# Nanobody design against an HxlR-type helix-turn-helix protein from Eubacteriales

Target sequence: MKPQTTMTEGFKLIHDIFRLRWIPEIISTIGEGYHGYNEILSQIDFLSNTELNRKLKVLLERNVIDKKESEGYYLNEFGEDLHHIFKHFSDMSDKYLT

Starting nanobody: EVQLVESGGGLVQAGESLRLSCAASGSLRRYSLIGWYRQPPGKQREGVAAILLFDDLYYAESVKGRFAISKANAKNTVYLQMNSLRPEDTAVYYCKVKRGVESYWGQGTQVTVSS

A model of the two together, with the target as the first chain:
């Protein structure tokens, strides 16, 4: 009987998102309370409008964020889990990359 | 928090070079962005060059081919090599590191390029 969920499948799901440029920064910025397009753009140095538009589309298609009309972009449950993982990466870097 | 100290600024003639240094009080490996910014007289601060996550390098169009950013993790120091300087490069240069949404700035070093 094959496992229904394996580390390989979970790893691939997360890796396919993490490997895209700007995605960790955008998720973290939204998770820290910056929901408007211009707020997100201003918080991430050197990010262009073209890249932000493209990456917001990817995040919407992957069900990481939702857009609330007139309110902006919010992390859904999957997005919150990804943000939590990024926070753990920061803790690991503090511990192992001094 | 981290302290950043820039050095290497000064008065130079157009066409000359300068190398700026930014010494950090702690490990540069903690930051997802390490960069140089400048504020020309009477203008807003602008990005010049950065080392991003995965060591991607970004340069403002006005400095591409003339400036080079680098770092030495063992020395907790980031550098900006500025070649072929122009009077338009005159500004206070700041280093910055960023972790998440938190930014930490140095106090700046003046670079003045005379014609």
């Amino acid at each position: 009987m094959k496992p229904q969920t394996t580390m390989t499948e979970g790893f691939k799901l997360i890796h396919d998102i993490f490997r895209l440029r700007w995605i960790p920064e955008i998720i973290s910025t939204i998770g820290e309370g910056y929901h408007g397009y211009n707020e997100i753009l201003s918080q991430i140095d050197f990010l262009s409008n073209t890249e932000l538009n493209r990456k917001l589309k990817v995040l919407l298609e992957r069900n990481v964020i939702d857009k609330k009309e007139s309110e902006g972009y919010y992390l859904n449950e999957f997005g919150e889990d990804l943000h939590h993982i990024f926070k753990h990466f920061s803790d690991m870097s503090d511990k192992y990359l001094t | 928090e981290v302290q950043l100290v820039e050095s290497g600024g000064g008065l130079v003639q157009a066409g000359e070079s300068l190398r700026l240094s930014c010494a950090a009080s702690g490990s540069l490996r903690r930051y997802s962005l390490i960069g140089w910014y400048r504020q020309p007289p009477g203008k807003q601060r602008e990005g010049v060059a950065a080392i991003l996550l995965f060591d991607d390098l970004y340069y403002a169009e006005s400095v591409k081919g003339r400036f080079a950013i680098s770092k030495a993790n063992a020395k907790n120091t980031v550098y900006l090599q500025m070649n072929s300087l122009r009077p338009e490069d005159t500004a206070v240069y700041y280093c910055k590191v960023k972790r998440g949404v938190e930014s930490y700035w140095g106090q700046g070093t003046q670079v003045t390029v005379s014609s």

The site spans the target's helical residues F18, P24, E25, T29, E32, Q43, S93 and L97 and loop residues R21, W22, Y34, D45 and F46. Numbering runs sequentially along each chain, without an antibody scheme. All structures and binding effects here are computed, and none is measured. Each trial mutates the incumbent, the best design so far, and is compared with it.

## Trial 1

The nanobody changes R to T at position 29, Y to L at position 58 and V to Y at position 101. R29 (CDR1) lies against target L97, Y58 (CDR2) against W22 and F46, and V101 (CDR3) against E32 and Y34.

Predicted affinity falls. T29 only grazes L97, L58 keeps both partners, and Y101 gives up Y34 while hydrogen bonding to the backbone of target S28 and T29. Lost packing may outweigh the new bonds.

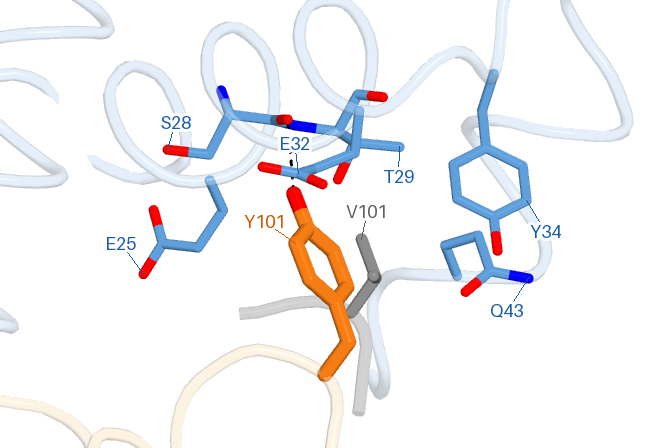
V to Y at position 101 near target S28, T29, E32 and Y34, with the old side chain gray, the new one orange and target residues blue. Throughout, dashed lines are the polar contacts of just the one model drawn; the text follows the consensus of the predictions, so the two can differ.

## Trial 2

The mutations are L to F at position 33 and Y to E at position 58. L33 (CDR1) rests on target D45 and F46, and Y58 on W22 and F46.

The modelled interface improves, and both mutations enter the incumbent. F33 keeps the same partners, while E58 trades W22 for a salt bridge with target R21. The larger aromatic surface, the charge pair or both could be responsible.

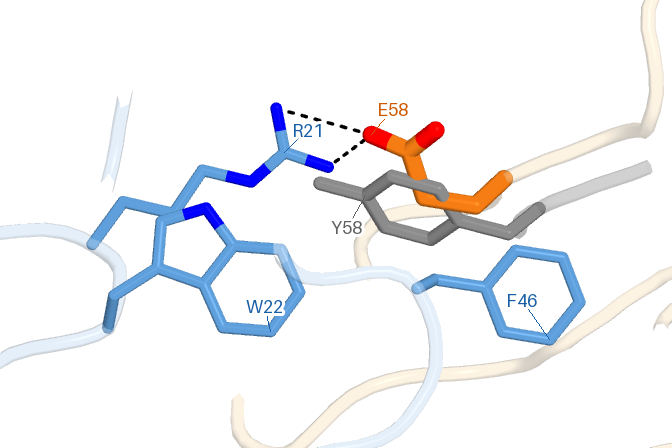
Y to E at position 58, with target R21, W22 and F46.

## Trial 3

This trial makes S to Y at position 27 and Y to K at position 59. S27 now just brushes target L97, and Y59 has no stable contact.

Predicted affinity is essentially unchanged, so the incumbent stays. Y27 reaches target T98 and K59 skims F46, peripheral contacts that seem to add little.

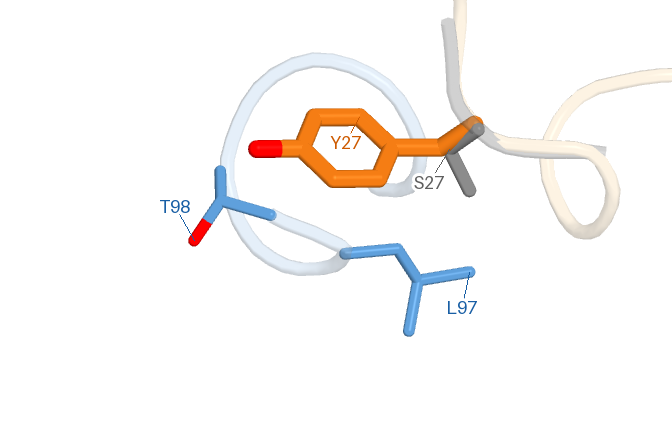
S to Y at position 27, with target L97 and T98.

## Trial 4

CDR2 takes L to W at position 52 and L to H at position 53. L52 sits on target W22, and L53 on P24 and E25.

The variant underperforms badly in silico. No reliable pose emerges, so crowding by the two rings is only a possible explanation.

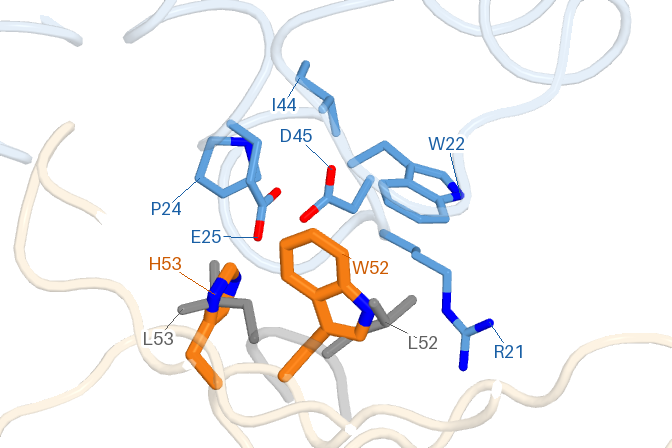
L to W at position 52 and L to H at position 53, near target W22, P24 and E25.

## Trial 5

Next come L to P at position 53 and F to R at position 54. L53 covers target P24 and E25, and F54 contacts F18, R19 and P24.

The pair is computed to be unfavorable. P53 retains only E25, and R54 only R19, whose backbone it hydrogen bonds. Uncovering the nonpolar F18 and P24 is a plausible cost.

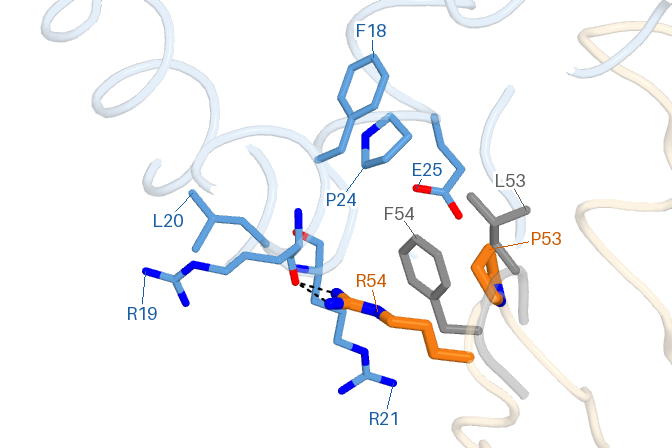
L to P at position 53 and F to R at position 54, near target F18, R19, P24 and E25.

## Trial 6

The mutations are R to D at position 29, L to Y at position 53 and K to R at position 98. R29 grazes target L97 and L53 meets P24 and E25. K98 (CDR3) forms a salt bridge with D45 and a hydrogen bond to the Q43 backbone.

Predicted affinity falls steeply. The complex cannot be modelled with confidence, leaving the cause unresolved.

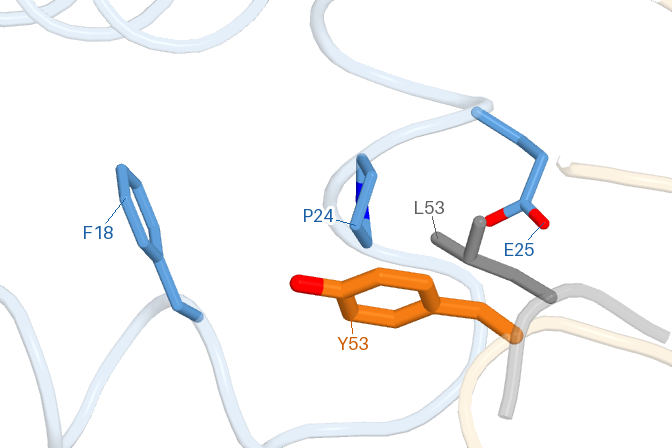
L to Y at position 53, with target F18, P24 and E25.

## Trial 7

L to A at position 53 accompanies V to Y at position 101. The leucine touches target P24 and E25, the valine E32 and Y34.

The modelled interface deteriorates. A53 scarcely reaches E25, and nanobody F54 also loses P24. Y101 again exchanges Y34 for backbone bonds to target S28 and T29. Either loss of packing could matter.

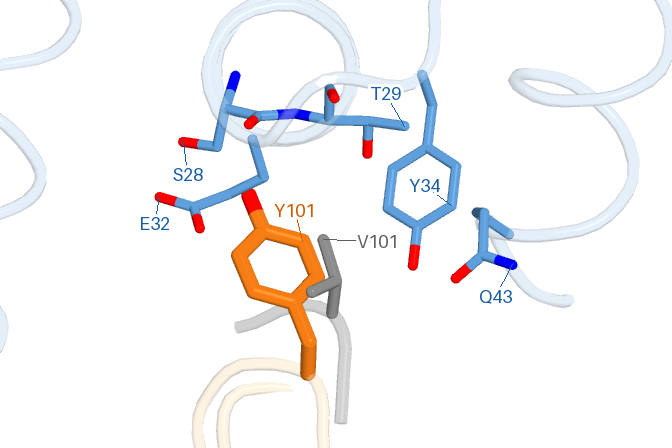
V to Y at position 101, with target S28, T29, E32 and Y34.

## Trial 8

This trial makes F to Y at position 33 and E to D at position 58. F33 lies on target D45 and F46, while E58 pairs with R21 and touches F46.

The combination is predicted to diminish binding sharply, and no dependable pose results. An added hydroxyl or a shorter acid may fit poorly, but no contacts are available to tell.

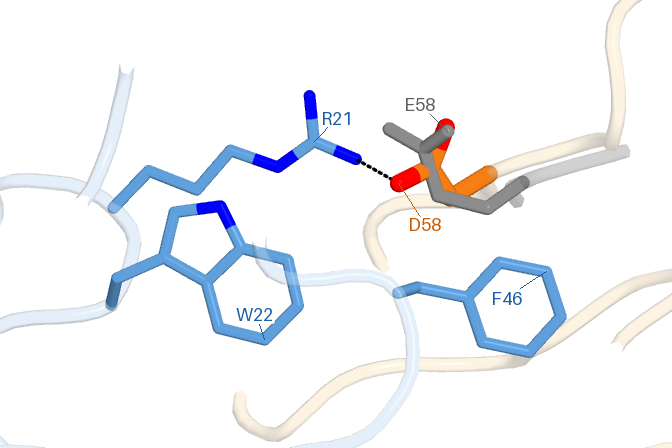
E to D at position 58, with target R21, W22 and F46.

## Trial 9

The nanobody changes S to F at position 27 and K to R at position 96. S27 brushes target L97, and K96 (CDR3) lies against D45 in a salt bridge.

This variant underperforms in silico. F27 meets target T98. R96 keeps the bridge to D45, but nanobody K98 loses its own, suggesting that the bulkier arginine disturbs a shared arrangement.

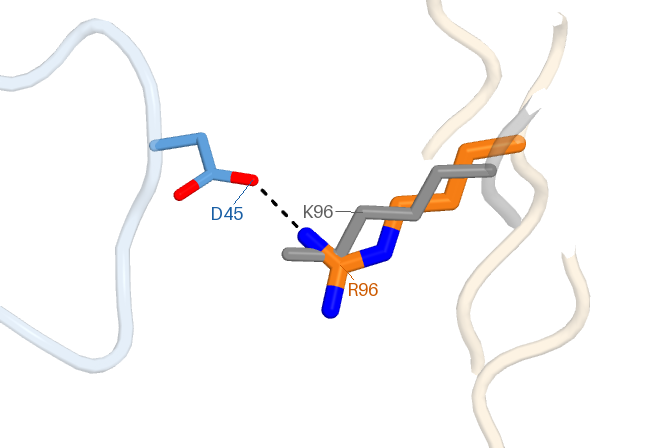
K to R at position 96, with target D45.

## Trial 10

The mutations are R to E at position 29 and L to I at position 53. R29 skims target L97, and L53 rests on P24 and E25.

Predicted affinity falls. E29 remains marginal, and I53 hardly reaches either partner. Isoleucine branches closer to the backbone, so shape may matter here, though the charge reversal could also contribute.

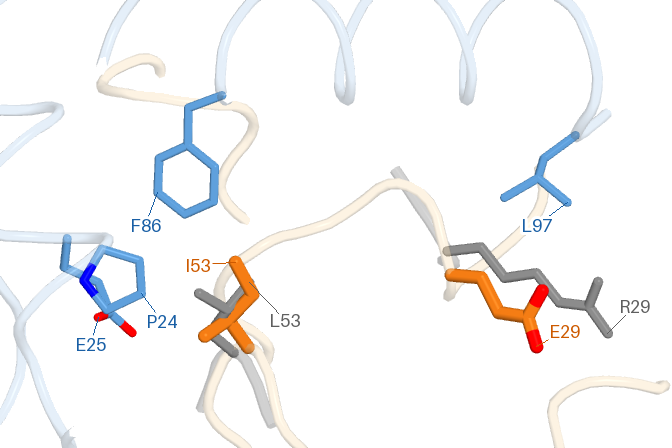
L to I at position 53 and R to E at position 29, with target P24, E25 and L97.

## Trial 11

F to L at position 33 joins K to T at position 96. Both original residues touch target D45, K96 through a salt bridge, and F33 also meets F46.

The change is computed to be strongly unfavorable, with no trustworthy pose. Leucine at 33 was compatible with a pose in the starting design, which casts suspicion on losing the lysine.

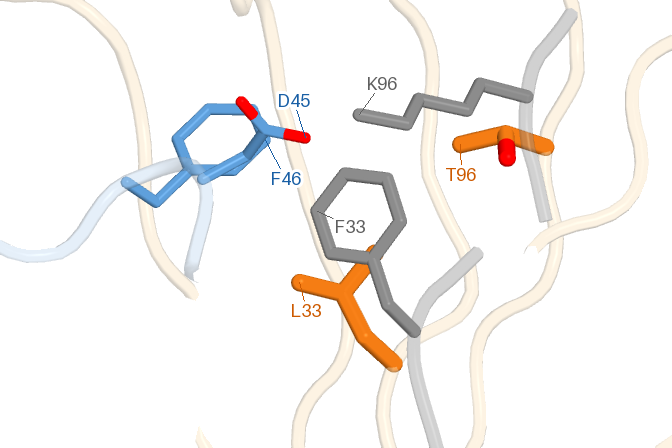
F to L at position 33 and K to T at position 96, with target D45 and F46.

## Trial 12

This trial makes R to Y at position 29, L to R at position 52 and V to L at position 101. R29 grazes target L97, L52 sits on W22, and V101 on E32 and Y34.

The variant outperforms the incumbent in silico and replaces it. R52 keeps W22 and adds a salt bridge to target E25, despite the like charge of nearby R21. L101 retains both partners, and Y29 just touches S93. The new bridge is a plausible contributor, though the three effects cannot be separated.

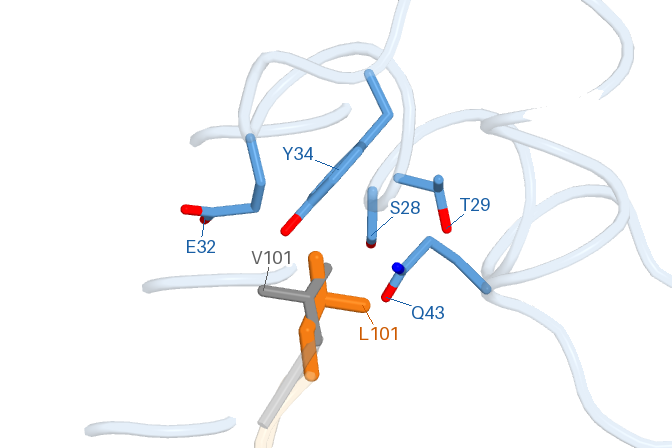
V to L at position 101, near target E32 and Y34.

## Trial 13

CDR1 takes Y to N at position 29 and F to R at position 33. Y29 lightly touches target S93, and F33 lies on D45 and F46.

Predicted affinity falls drastically, and the pose becomes uncertain. Although arginine could pair with D45, nanobody K96 and K98 already do, so a third positive charge may be a poor exchange for the ring.

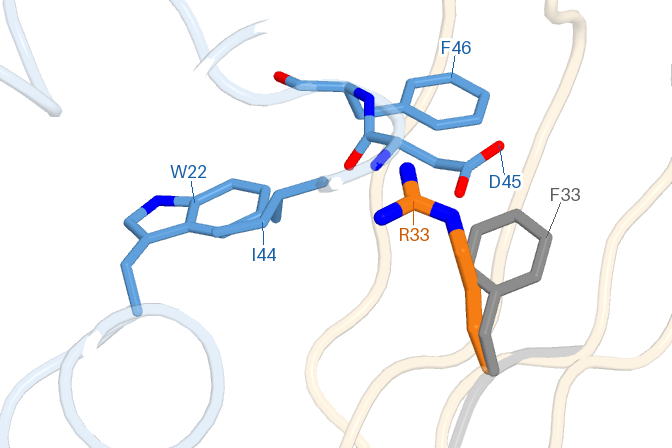
F to R at position 33, laid onto the earlier design's pose, near target D45 and F46.

## Trial 14

Y to R at position 29 and E to Y at position 58 restore two starting residues. Y29 brushes target S93, while E58 bridges to R21 and contacts W22 and F46.

The modelled interface deteriorates. R29 returns to L97, and nanobody D56 takes over the R21 bridge. Y58 touches only F46, so losing W22 may be part of the cost.

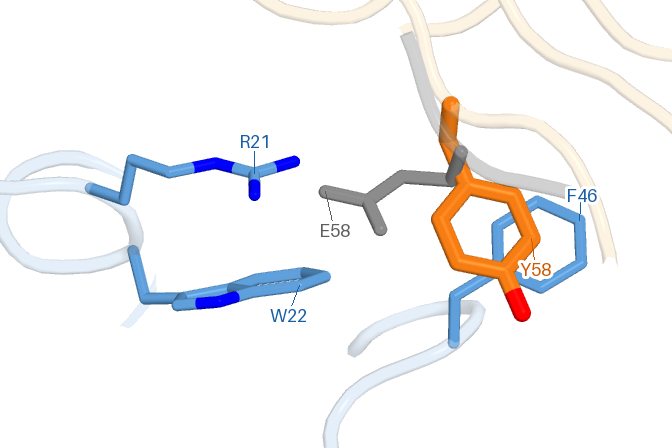
E to Y at position 58, with target R21, W22 and F46.

## Trial 15

The mutations are S to N at position 32 and E to I at position 58. S32 (CDR1) has no lasting target contact, and E58 engages R21, W22 and F46.

The pair is predicted to boost binding and is carried forward. N32 also makes no stable contact. I58 lies against both target aromatics, while R21 gains a salt bridge from nanobody D56, a backbone hydrogen bond from L57 and packing from R52. Position 58 apparently needs no acid when neighbors satisfy R21, though N32 may help indirectly.

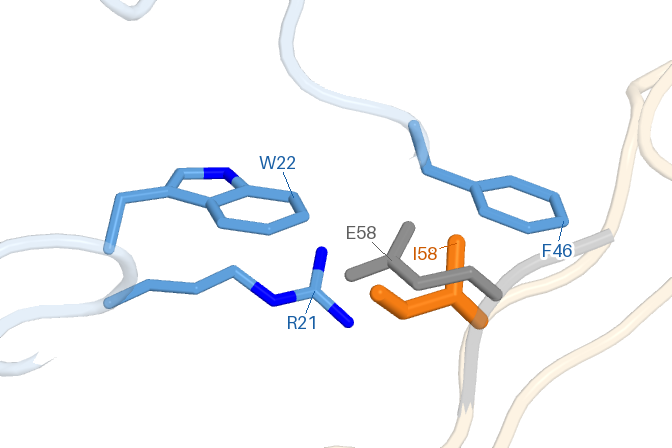
E to I at position 58, with target R21, W22 and F46.

## Trial 16

CDR2 changes L to N at position 53, D to S at position 56 and L to R at position 57. L53 covers target P24 and E25, D56 pairs with R21, and the L57 backbone hydrogen bonds to R21.

The variant underperforms by a wide margin in silico. N53 hydrogen bonds to E25 but leaves P24, S56 barely reaches R21, and R57 loses contact. Releasing both R21 and P24 probably explains the drop.

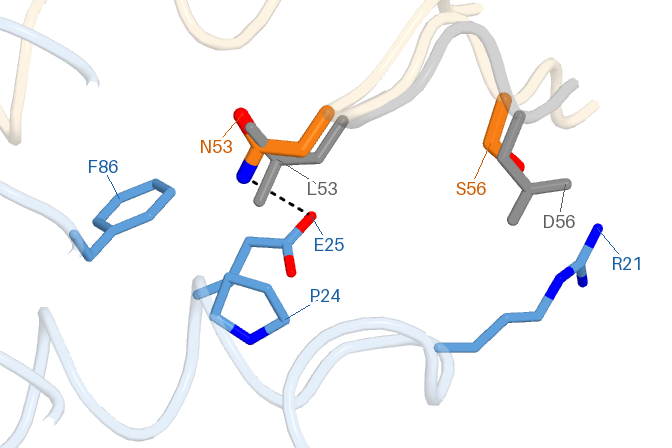
L to N at position 53 and D to S at position 56, near target R21, P24 and E25.

## The best design

The trial 15 design is best overall: EVQLVESGGGLVQAGESLRLSCAASGSLYRYNFIGWYRQPPGKQREGVAAIRLFDDLIYAESVKGRFAISKANAKNTVYLQMNSLRPEDTAVYYCKVKRGLESYWGQGTQVTVSS

It differs from the start by Y29, N32, F33, R52, I58 and L101. It far outperforms the start in silico, although its modelled interface is only moderately confident.

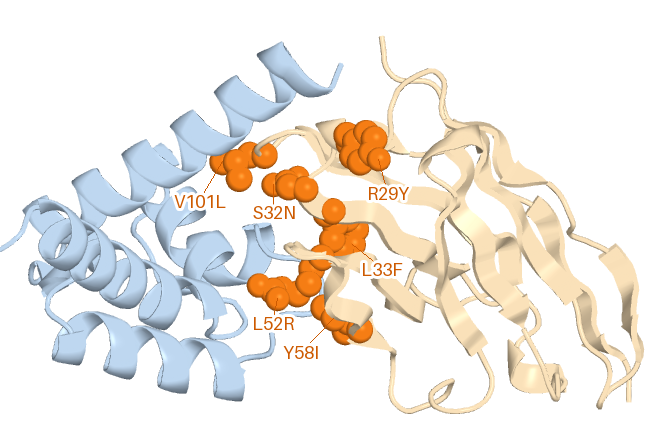
The final complex, with the target pale blue, the nanobody pale orange and side chains that differ from the start as orange spheres.

## What the predictions favor

Because mutations came in groups, individual preferences are inferences. The predictions favor nonpolar cover for target W22 and F46, supplied by nanobody F33, A50 and I58. They also favor leucine at 53 against target P24 and E25, and an aliphatic residue at 101 against E32 and Y34.

Around this packing, the nanobody answers the target's charges. K96 and K98 pair with target D45, which framework Y37 also hydrogen bonds. R52 pairs with target E25, and D56 with R21, supported by the L57 backbone.

The predictions argue against replacing L53, putting tyrosine or arginine at 33, putting tyrosine at 101, or disturbing the lysines and the contacts to target R21. Aromatics at 27, near the target's C-terminus, show no predicted benefit.